Tuning a minibinder against an archaeal RNA methyltransferase

The target is the fibrillarin-like rRNA/tRNA 2'-O-methyltransferase from Archaea, and the sequence used here may be just one domain of it. The binding site spans helices, strands and loops, with aromatic and aliphatic side chains lying among charged ones.

Target sequence: MKPTDYFNVFEHRGSLYTKNLVNVSHFGEKILRIGGIEYRHWDPYRSKLSASIKKGLKNFPFEENSRILYLGASFGNTVSFLSDICTSGKIFAIEISYKPFSSLLEISKIRKNIFPIFDDASYPENYAYLLEEIDILYQDIAQKNQVDIFLKNVRFFKPKISFLALKTRAIDAFSQPEDVMRRERKKIDGVIETIKLDPYSIGHYMMVVKH

The binder is a 72-residue miniprotein with an N-terminal loop and three helices.

Starting sequence: MRRRVEGLSPEERERLAELLEELFEDQEAFLRGPGYRLYDRDYSPEEAAEKVERAIERGRARIDEIIEALRA

Structure prediction before any mutation:
Amino acid sequence: MKPTDYFNVFEHRGSLYTKNLVNVSHFGEKILRIGGIEYRHWDPYRSKLSASIKKGLKNFPFEENSRILYLGASFGNTVSFLSDICTSGKIFAIEISYKPFSSLLEISKIRKNIFPIFDDASYPENYAYLLEEIDILYQDIAQKNQVDIFLKNVRFFKPKISFLALKTRAIDAFSQPEDVMRRERKKIDGVIETIKLDPYSIGHYMMVVKH
Amino acid sequence: MRRRVEGLSPEERERLAELLEELFEDQEAFLRGPGYRLYDRDYSPEEAAEKVERAIERGRARIDEIIEALRA
Repeated sequence: MKPTDYFNVFEHRGSLYTKNLVNVSHFGEKILRIGGIEYRHWDPYRSKLSASIKKGLKNFPFEENSRILYLGASFGNTVSFLSDICTSGKIFAIEISYKPFSSLLEISKIRKNIFPIFDDASYPENYAYLLEEIDILYQDIAQKNQVDIFLKNVRFFKPKISFLALKTRAIDAFSQPEDVMRRERKKIDGVIETIKLDPYSIGHYMMVVKH
Repeated sequence: MRRRVEGLSPEERERLAELLEELFEDQEAFLRGPGYRLYDRDYSPEEAAEKVERAIERGRARIDEIIEALRA
């Protein structure tokens, strides 16, 4: 088990791992126990952030104490790996759907650095009461207006750096994904990195945005 | 609100209301306890305490609004 250049991310035989903060598996992921340490496999087919690393992500700003606003947390998979990485930080995880939110809530009972919020990311005024200071915004929302949601939250919370998982087919299913990505990228000031997530997430891009 | 609760059965709406009440109780306990660490980078203890009380008040009002809509 070898450390990578990505903070608290490890590599073994070409696969990414994080040290399990809580010794509980949430998603049936592969577990390796080496030297009394439990490592969780971080599957790039199940996590767009993991896929970004596998595709050569250059900007990885996550630190031990990072405060993260996570929009579109779903069942909490990527959030749980960020929980392993940002051990003394806080992850405010916004999810609109009942079933995924229930999973997120169960995970947060064990992983005390995860703070689930049942709300619509389109209306940051409704959840801002917990979120006065954040470092990093991360968005993975598969809606047509995903860029508008992103820009609204950036204006509201003023993070230092943001990640936008752009799902091109949710915006425009008829145009080529690269053409959609370039069109949408023009709407965003400060894009410093764009990563094509194929083959892990076909038609998806990760954009890193410096503010 | 419509999209958030659209298609939920009466049983699902009540279950969600119960989960939200539990969540708010957990968030209040967090804010009153270790929650001061969330604010302490930029604020005096007195300022942080005031922000905590406002966050609890706004959070209570917001959760009550959602629960009322679920049970309507």

Every structure and binding outcome here comes from computation rather than experiment. At the start, the binder's first helix runs past the target's Tyr98, Phe101, Phe115 and Phe118, its second reaches Glu132, and its third lies against Asn126 and Tyr129. All mutations are in the binder, and each mutant is compared with the parent sequence, meaning the best design up to that point.

1. Arg15Phe, Leu20Phe and Arg62Leu together are predicted to weaken binding to the target. In the parent, Arg15 grazes the target's Tyr98, Leu20 rests on Phe118, and Arg62, over in helix 3, forms a salt bridge with Asp119 and touches Asn126. The mutant cannot be placed reliably on the target. Losing the charge pair or crowding Phe118 could be responsible, but the mutations cannot be judged separately. None is kept.

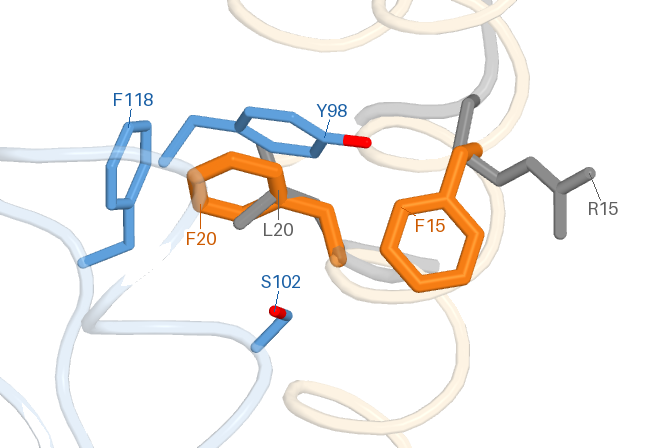
Leu20Phe and Arg15Phe near Tyr98, Ser102 and Phe118, with old side chains in gray, new ones in orange and target residues in blue. These views use one predicted model apiece and draw its polar contacts as dashes; the discussion ignores those that don't recur across predictions.

2. In this model, Leu23Ile appears to leave the binder worse at binding the target. Leu23 sits in helix 1 against the target's Phe101, and the mutant has no dependable bound structure. Isoleucine is the same size as leucine but branches closer to the backbone, which may suit both the helix and the aromatic ring less well. Leu23 stays.

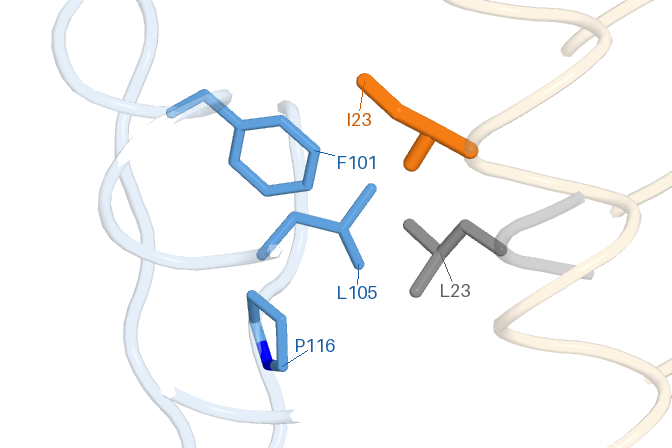
Leu23Ile beside the target's Phe101, Leu105 and Pro116.

3. What Arg4Leu does to predicted binding is strengthen it greatly. Arg4, in the N-terminal loop, lies against the target's Ile96 and forms a salt bridge with Asp119. Leucine gives up the bridge but still touches both residues and adds Phe118, suggesting that this spot rewards hydrophobic packing more than charge. Nearby, binder Arg3 picks up Ile96 and a hydrogen bond to Gln143, and binder Leu8 meets Tyr98. This mutant becomes the parent sequence.

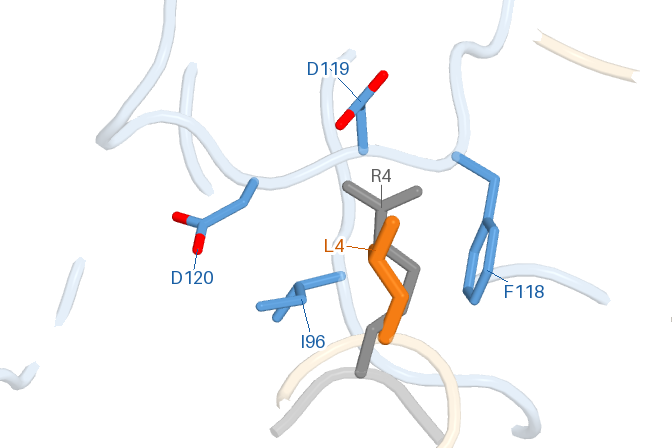
Arg4Leu with the target's Ile96, Phe118, Asp119 and Asp120.

4. Set against the parent sequence, Gly59Ala is predicted to outperform it by a wide margin. Gly59, in helix 3, has no lasting contact with the target, while alanine just brushes Tyr129 and Leu130. Other contacts rearrange, with binder Gln27 gaining Leu130 and binder Leu20 losing Phe101. Alanine favors helices much more than glycine does, so it may steady this one while filling a small gap. Ala59 is carried forward with Leu4.

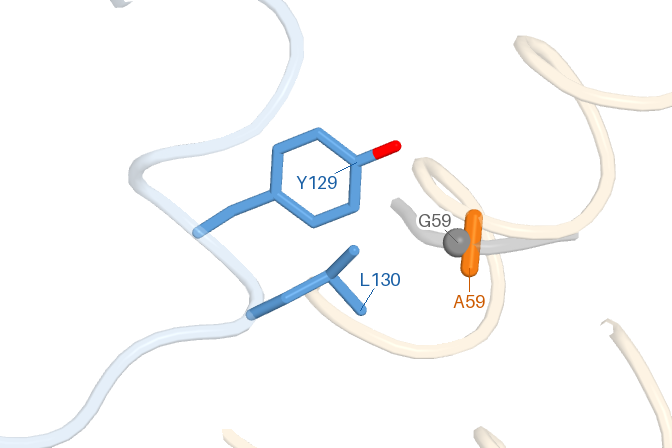
Gly59Ala next to the target's Tyr129 and Leu130.

5. Ala59Ile sharply weakens computed binding. Isoleucine presses on the target's Leu130, which alanine only skims, but the binder shifts and its Leu4 loses Ile96 and Asp119. A new salt bridge from binder Arg15 to target Glu106 apparently cannot compensate. The branched side chain is probably too large for the space under helix 3, and the parent is retained.

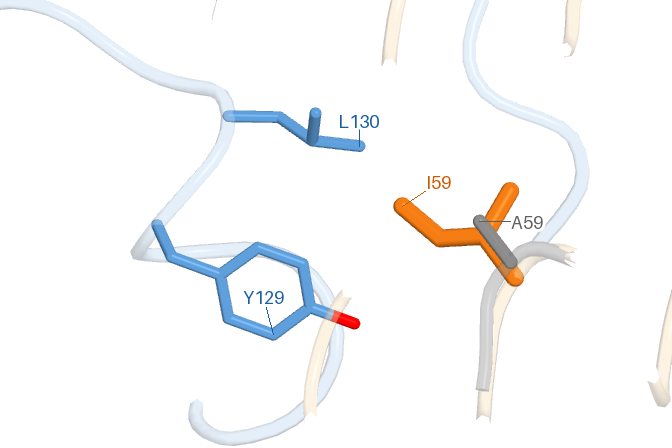
Ala59Ile by the target's Tyr129 and Leu130, with the old binder laid onto the new pose.

6. Tyr39Phe appears to leave the modelled binder worse at holding the target. Tyr39, in helix 2, lies against the target's Glu132 and Glu133, whereas phenylalanine finds no steady partner. The only chemical difference is a hydroxyl group, which plausibly makes the ring a better neighbor for this acidic loop. Tyr39 remains.

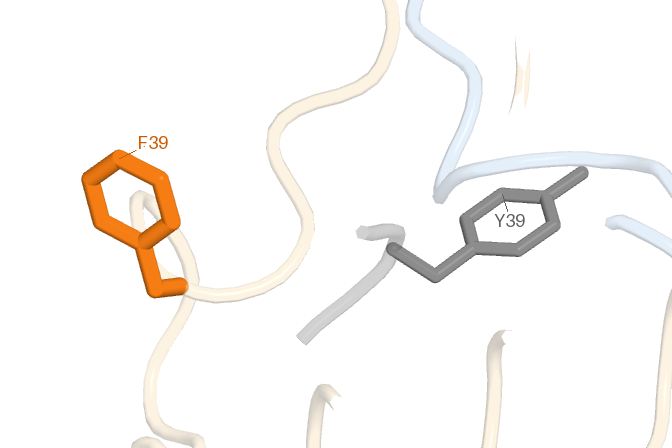
Tyr39Phe with the old binder laid onto the new pose and no target residue near enough to draw.

7. The predicted effect of Leu16Tyr is to weaken binding severely. Leu16, in helix 1, contacts the target's Tyr98 and Phe118. Tyrosine touches Phe101, Leu105, Ile117 and Phe118 and hydrogen bonds to the Phe118 backbone, but it does so with the binder docked differently. The ring may simply not fit where leucine does, and richer contacts at one residue need not make a better interface. The mutation is dropped.

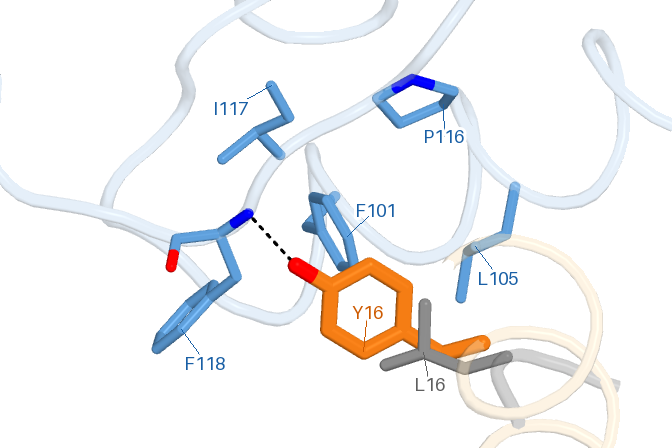
Leu16Tyr among the target's Phe101, Leu105, Pro116, Ile117 and Phe118, with the old binder overlaid on the new pose.

8. The combination of Leu16Val, Glu22Tyr and Arg62His is expected to fall far short of the parent sequence. No trustworthy pose emerges, so only the old contacts offer clues. Valine shortens the side chain that meets the target's Tyr98 and Phe118, while the other mutations remove the binder's salt-bridge partners for Lys109 and Asp119. Any of these could contribute, and the parent stands.

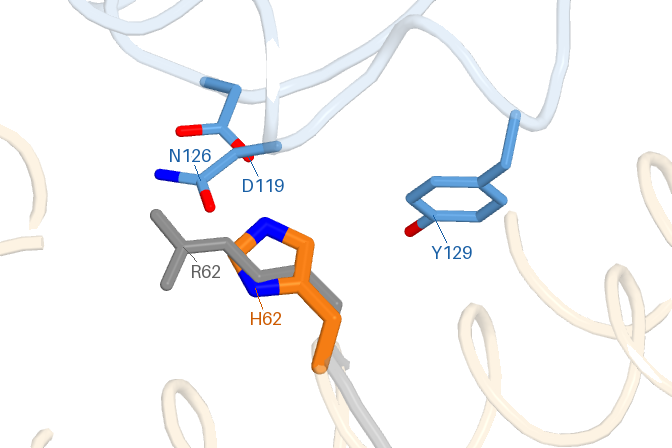
Arg62His near the target's Asp119, Asn126 and Tyr129, with the mutant laid onto the earlier design's pose.

9. Leu4Lys is predicted to weaken binding greatly. Leucine nestles against the target's Ile96, Phe118 and Asp119, but lysine leaves that patch and only grazes Tyr98. The binder shifts, and its Leu16 loses Phe118. Together with the earlier arginine, this suggests that a positive side chain is a poor match here despite the nearby aspartate. Leu4 is retained.

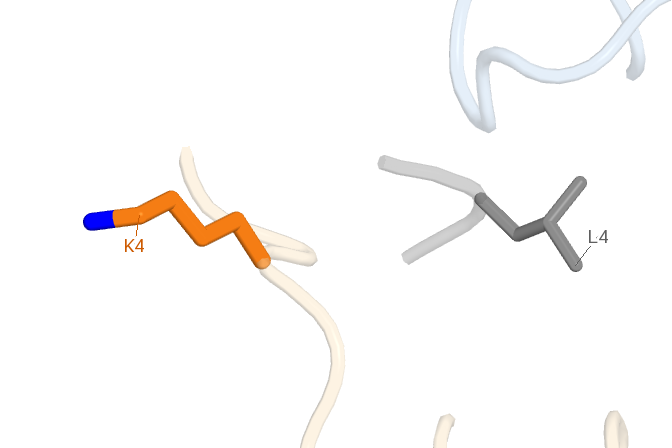
Leu4Lys with the old binder overlaid on the new pose and no target residue within drawing range.

10. In the model, Gln27Tyr appears to make binding worse. Gln27, in helix 1, touches the target's Leu130, and tyrosine keeps that contact while adding Ile117. Elsewhere, binder Tyr36 gains a hydrogen bond to the Tyr129 backbone, but binder Leu19 loses Tyr98 and binder Tyr39 loses Glu132. Making room for the ring may cost more than it returns, so Gln27 stays.

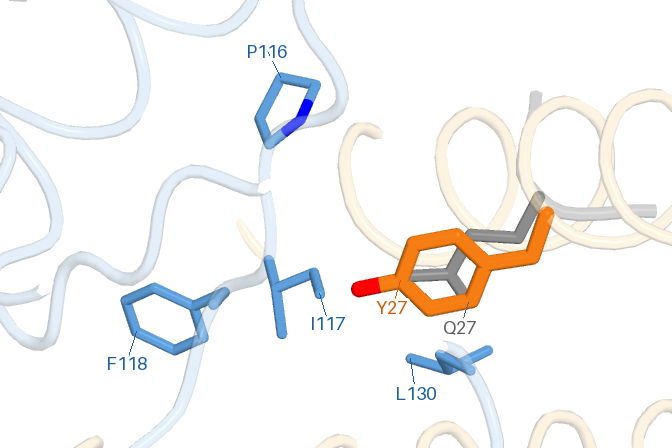
Gln27Tyr with the target's Pro116, Ile117, Phe118 and Leu130.

11. What Ala59Trp does to computed binding is weaken it drastically. Tryptophan makes fuller contact than alanine with the target's Tyr129 and Leu130, yet helix 1 suffers: binder Leu19, Leu23 and Gln27 lose Tyr98, Phe101 and Leu130, respectively. As with isoleucine, bulk at this position seems to disturb packing elsewhere. The parent keeps its alanine.

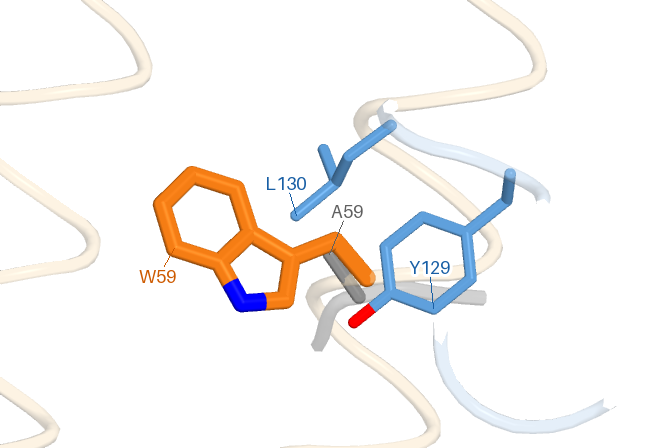
Ala59Trp against the target's Tyr129 and Leu130.

12. Compared with the parent sequence, Gln27Met is predicted to perform far worse. Glutamine rests on the target's Leu130, while the mutant has no convincing placement. Methionine is similar in size, which hints that the polar amide matters. Gln27 does hydrogen bond to the target's Tyr129 and Pro116 backbone in the starting design, but those bonds are not seen in this parent, so the contacts leave the loss unexplained. The mutant is set aside.

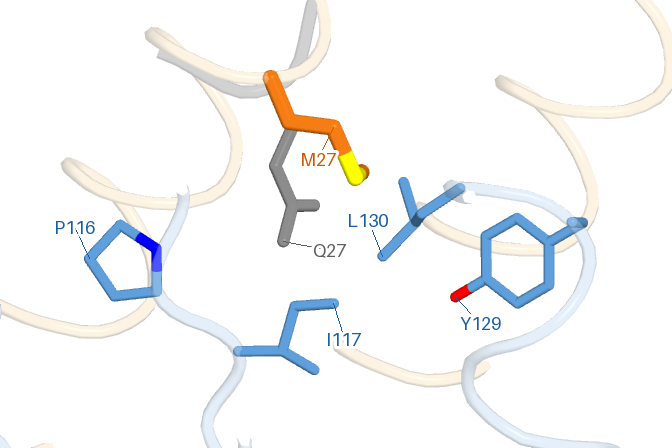
Gln27Met near the target's Pro116, Ile117, Tyr129 and Leu130, with the mutant laid onto the earlier design's pose.

13. Phe30Trp leaves predicted binding about unchanged. Phe30, in helix 1, contacts the target's Lys90, Phe92, Phe115 and Glu132, whereas tryptophan touches Phe115 and Pro116. Binder Tyr36 now meets Phe92 and Phe115 and hydrogen bonds to the Leu130 backbone, perhaps offsetting the losses. With no clear gain, Phe30 stays.

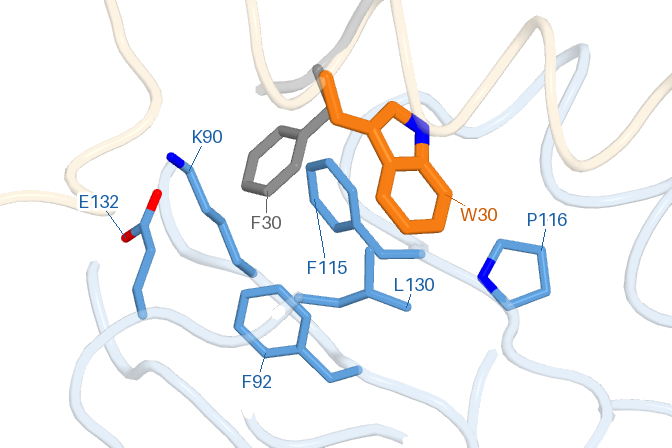
Phe30Trp among the target's Lys90, Phe92, Phe115, Pro116, Leu130 and Glu132.

14. In this model, Leu4Met, Leu38Glu and Asp40Leu appear to leave the binder better at binding the target. Methionine covers the same target residues as leucine, Ile96, Phe118 and Asp119. Positions 38 and 40, in helix 2, make no steady target contact before or after. A more flexible hydrophobic side chain at position 4 could help, as could changes within helix 2, but the contacts do not reveal the cause. All three mutations enter the parent sequence.

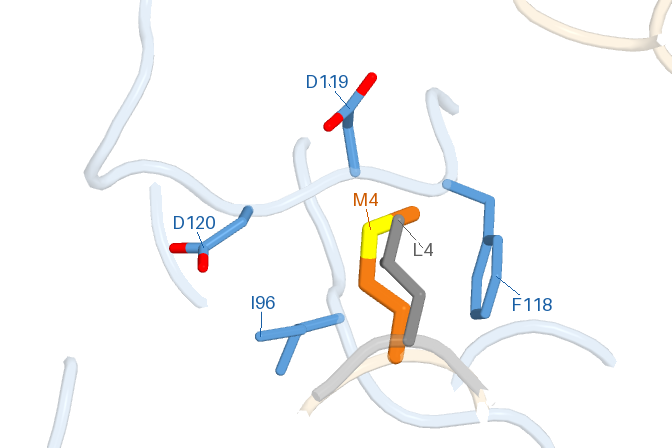
Leu4Met with the target's Ile96, Phe118, Asp119 and Asp120.

15. The expected effect of Gln27Tyr on this new parent is to weaken binding. The binder docks differently, with tyrosine trading glutamine's contact at the target's Leu130 for Phe101, Leu105 and Phe118, plus hydrogen bonds to the backbone of Pro116 and Phe118. Tyrosine fares worse in both backgrounds, suggesting that the original arrangement does not easily accommodate it. Gln27 is kept.

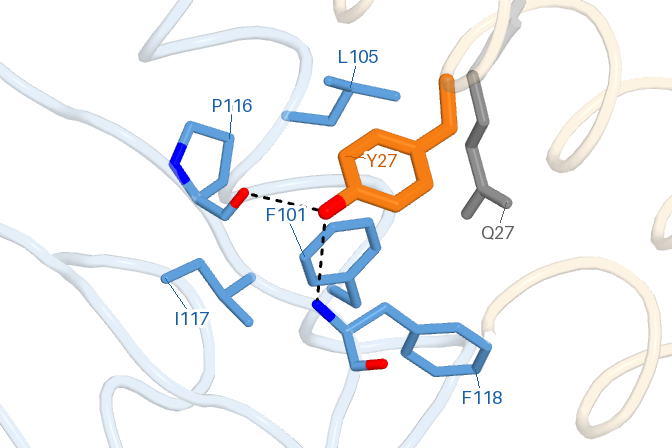
Gln27Tyr among the target's Phe101, Leu105, Pro116, Ile117 and Phe118, with the old binder laid onto the new pose.

16. Together, Arg3Tyr, Glu12Phe and Arg15Trp are predicted to trail the parent sequence by a long way. In the parent, Arg3 skims the target's Ile96, Asp120 and Gln143, while Glu12 and Arg15 in helix 1 lean on Tyr98. All the new rings find target partners: Tyr3 meets Tyr98 and Phe118, Phe12 meets Tyr98, Lys99 and Ser102, and Trp15 meets Ser102 and Glu106. However, the binder shifts and its Met4 loses Ile96, Phe118 and Asp119, a likely cost that cannot be pinned on any one mutation. None is carried forward.

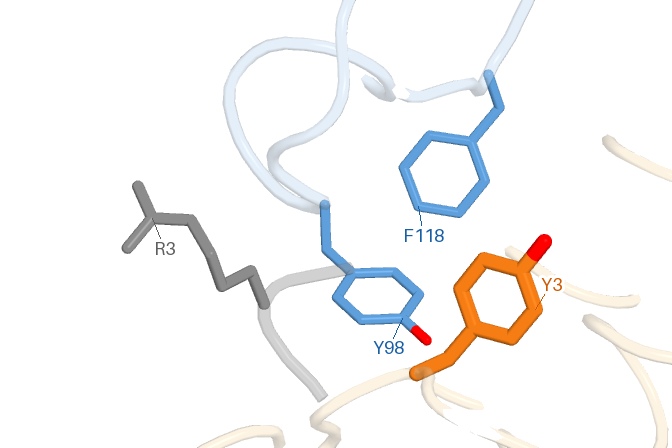
Arg3Tyr by the target's Tyr98 and Phe118, with the old binder overlaid on the new pose.

17. Arg62Tyr weakens modelled binding to the target. Arginine pairs its charge with the target's Asp119 and touches Asn126. Tyrosine lies against Asp119 and hydrogen bonds to it, but gives up the salt bridge and the Asn126 contact. A neutral hydrogen bond seems an incomplete substitute here, so Arg62 remains.

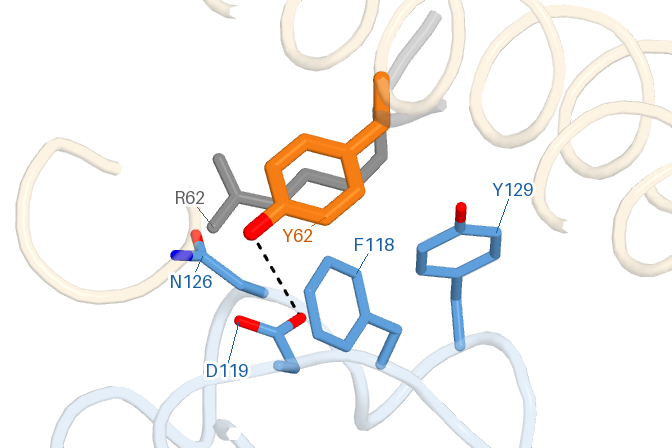
Arg62Tyr with the target's Phe118, Asp119, Asn126 and Tyr129.

18. In this model, Arg3Val appears to leave the binder little better or worse at binding the target. Valine exchanges arginine's glancing contacts with the target's Ile96, Asp120 and Gln143 for firmer packing against Ile96, and binder Arg58 gains a hydrogen bond to the Glu125 backbone. The trade at this loop position looks roughly even, and the parent is unchanged.

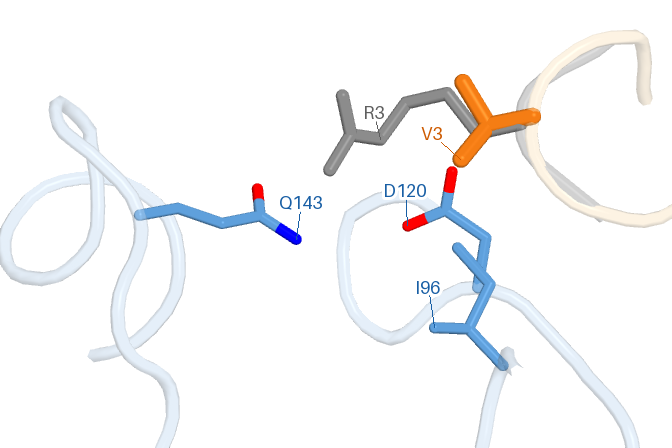
Arg3Val beside the target's Ile96, Asp120 and Gln143.

The best design overall is mutant 14, which differs from the start by Arg4Met, Leu38Glu, Asp40Leu and Gly59Ala. It is predicted to bind far better than the starting design, and its interface is modelled with confidence.

Final sequence: MRRMVEGLSPEERERLAELLEELFEDQEAFLRGPGYREYLRDYSPEEAAEKVERAIERARARIDEIIEALRA

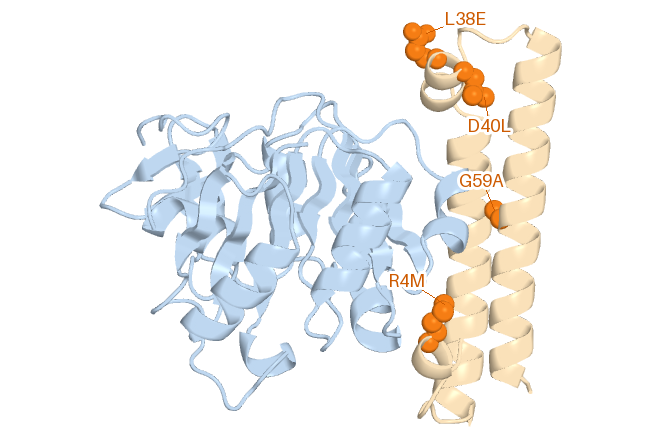
The whole final complex, with the target in pale blue, the binder in pale orange and side chains that differ from the start as orange spheres.

So what does this target want from a binder? The predictions favor leucine or methionine at binder position 4, covering the target's Ile96 and Phe118, and a small alanine at position 59, facing Tyr129. Along helix 1, the best design uses Leu16, Leu19, Leu20 and Leu23 to cover the target's Tyr98, Phe101, Leu105 and Phe118. Glutamine is preferred at position 27, while phenylalanine and tryptophan serve about equally at position 30, next to the target's Phe115.

Around this hydrophobic center, the predictions favor polar partners: binder Arg62 for the target's Asp119, and binder Tyr39 for Glu132 and Glu133. Binder Glu22 and Asp26 also form salt bridges with the target's Lys109, though neither is tested alone. The computed results argue against a positive charge at position 4, isoleucine at 23, methionine at 27, and either glycine or bulk at 59. They also discourage tyrosine at 16 or 27, where the ring gains local contacts while the rest of the interface rearranges.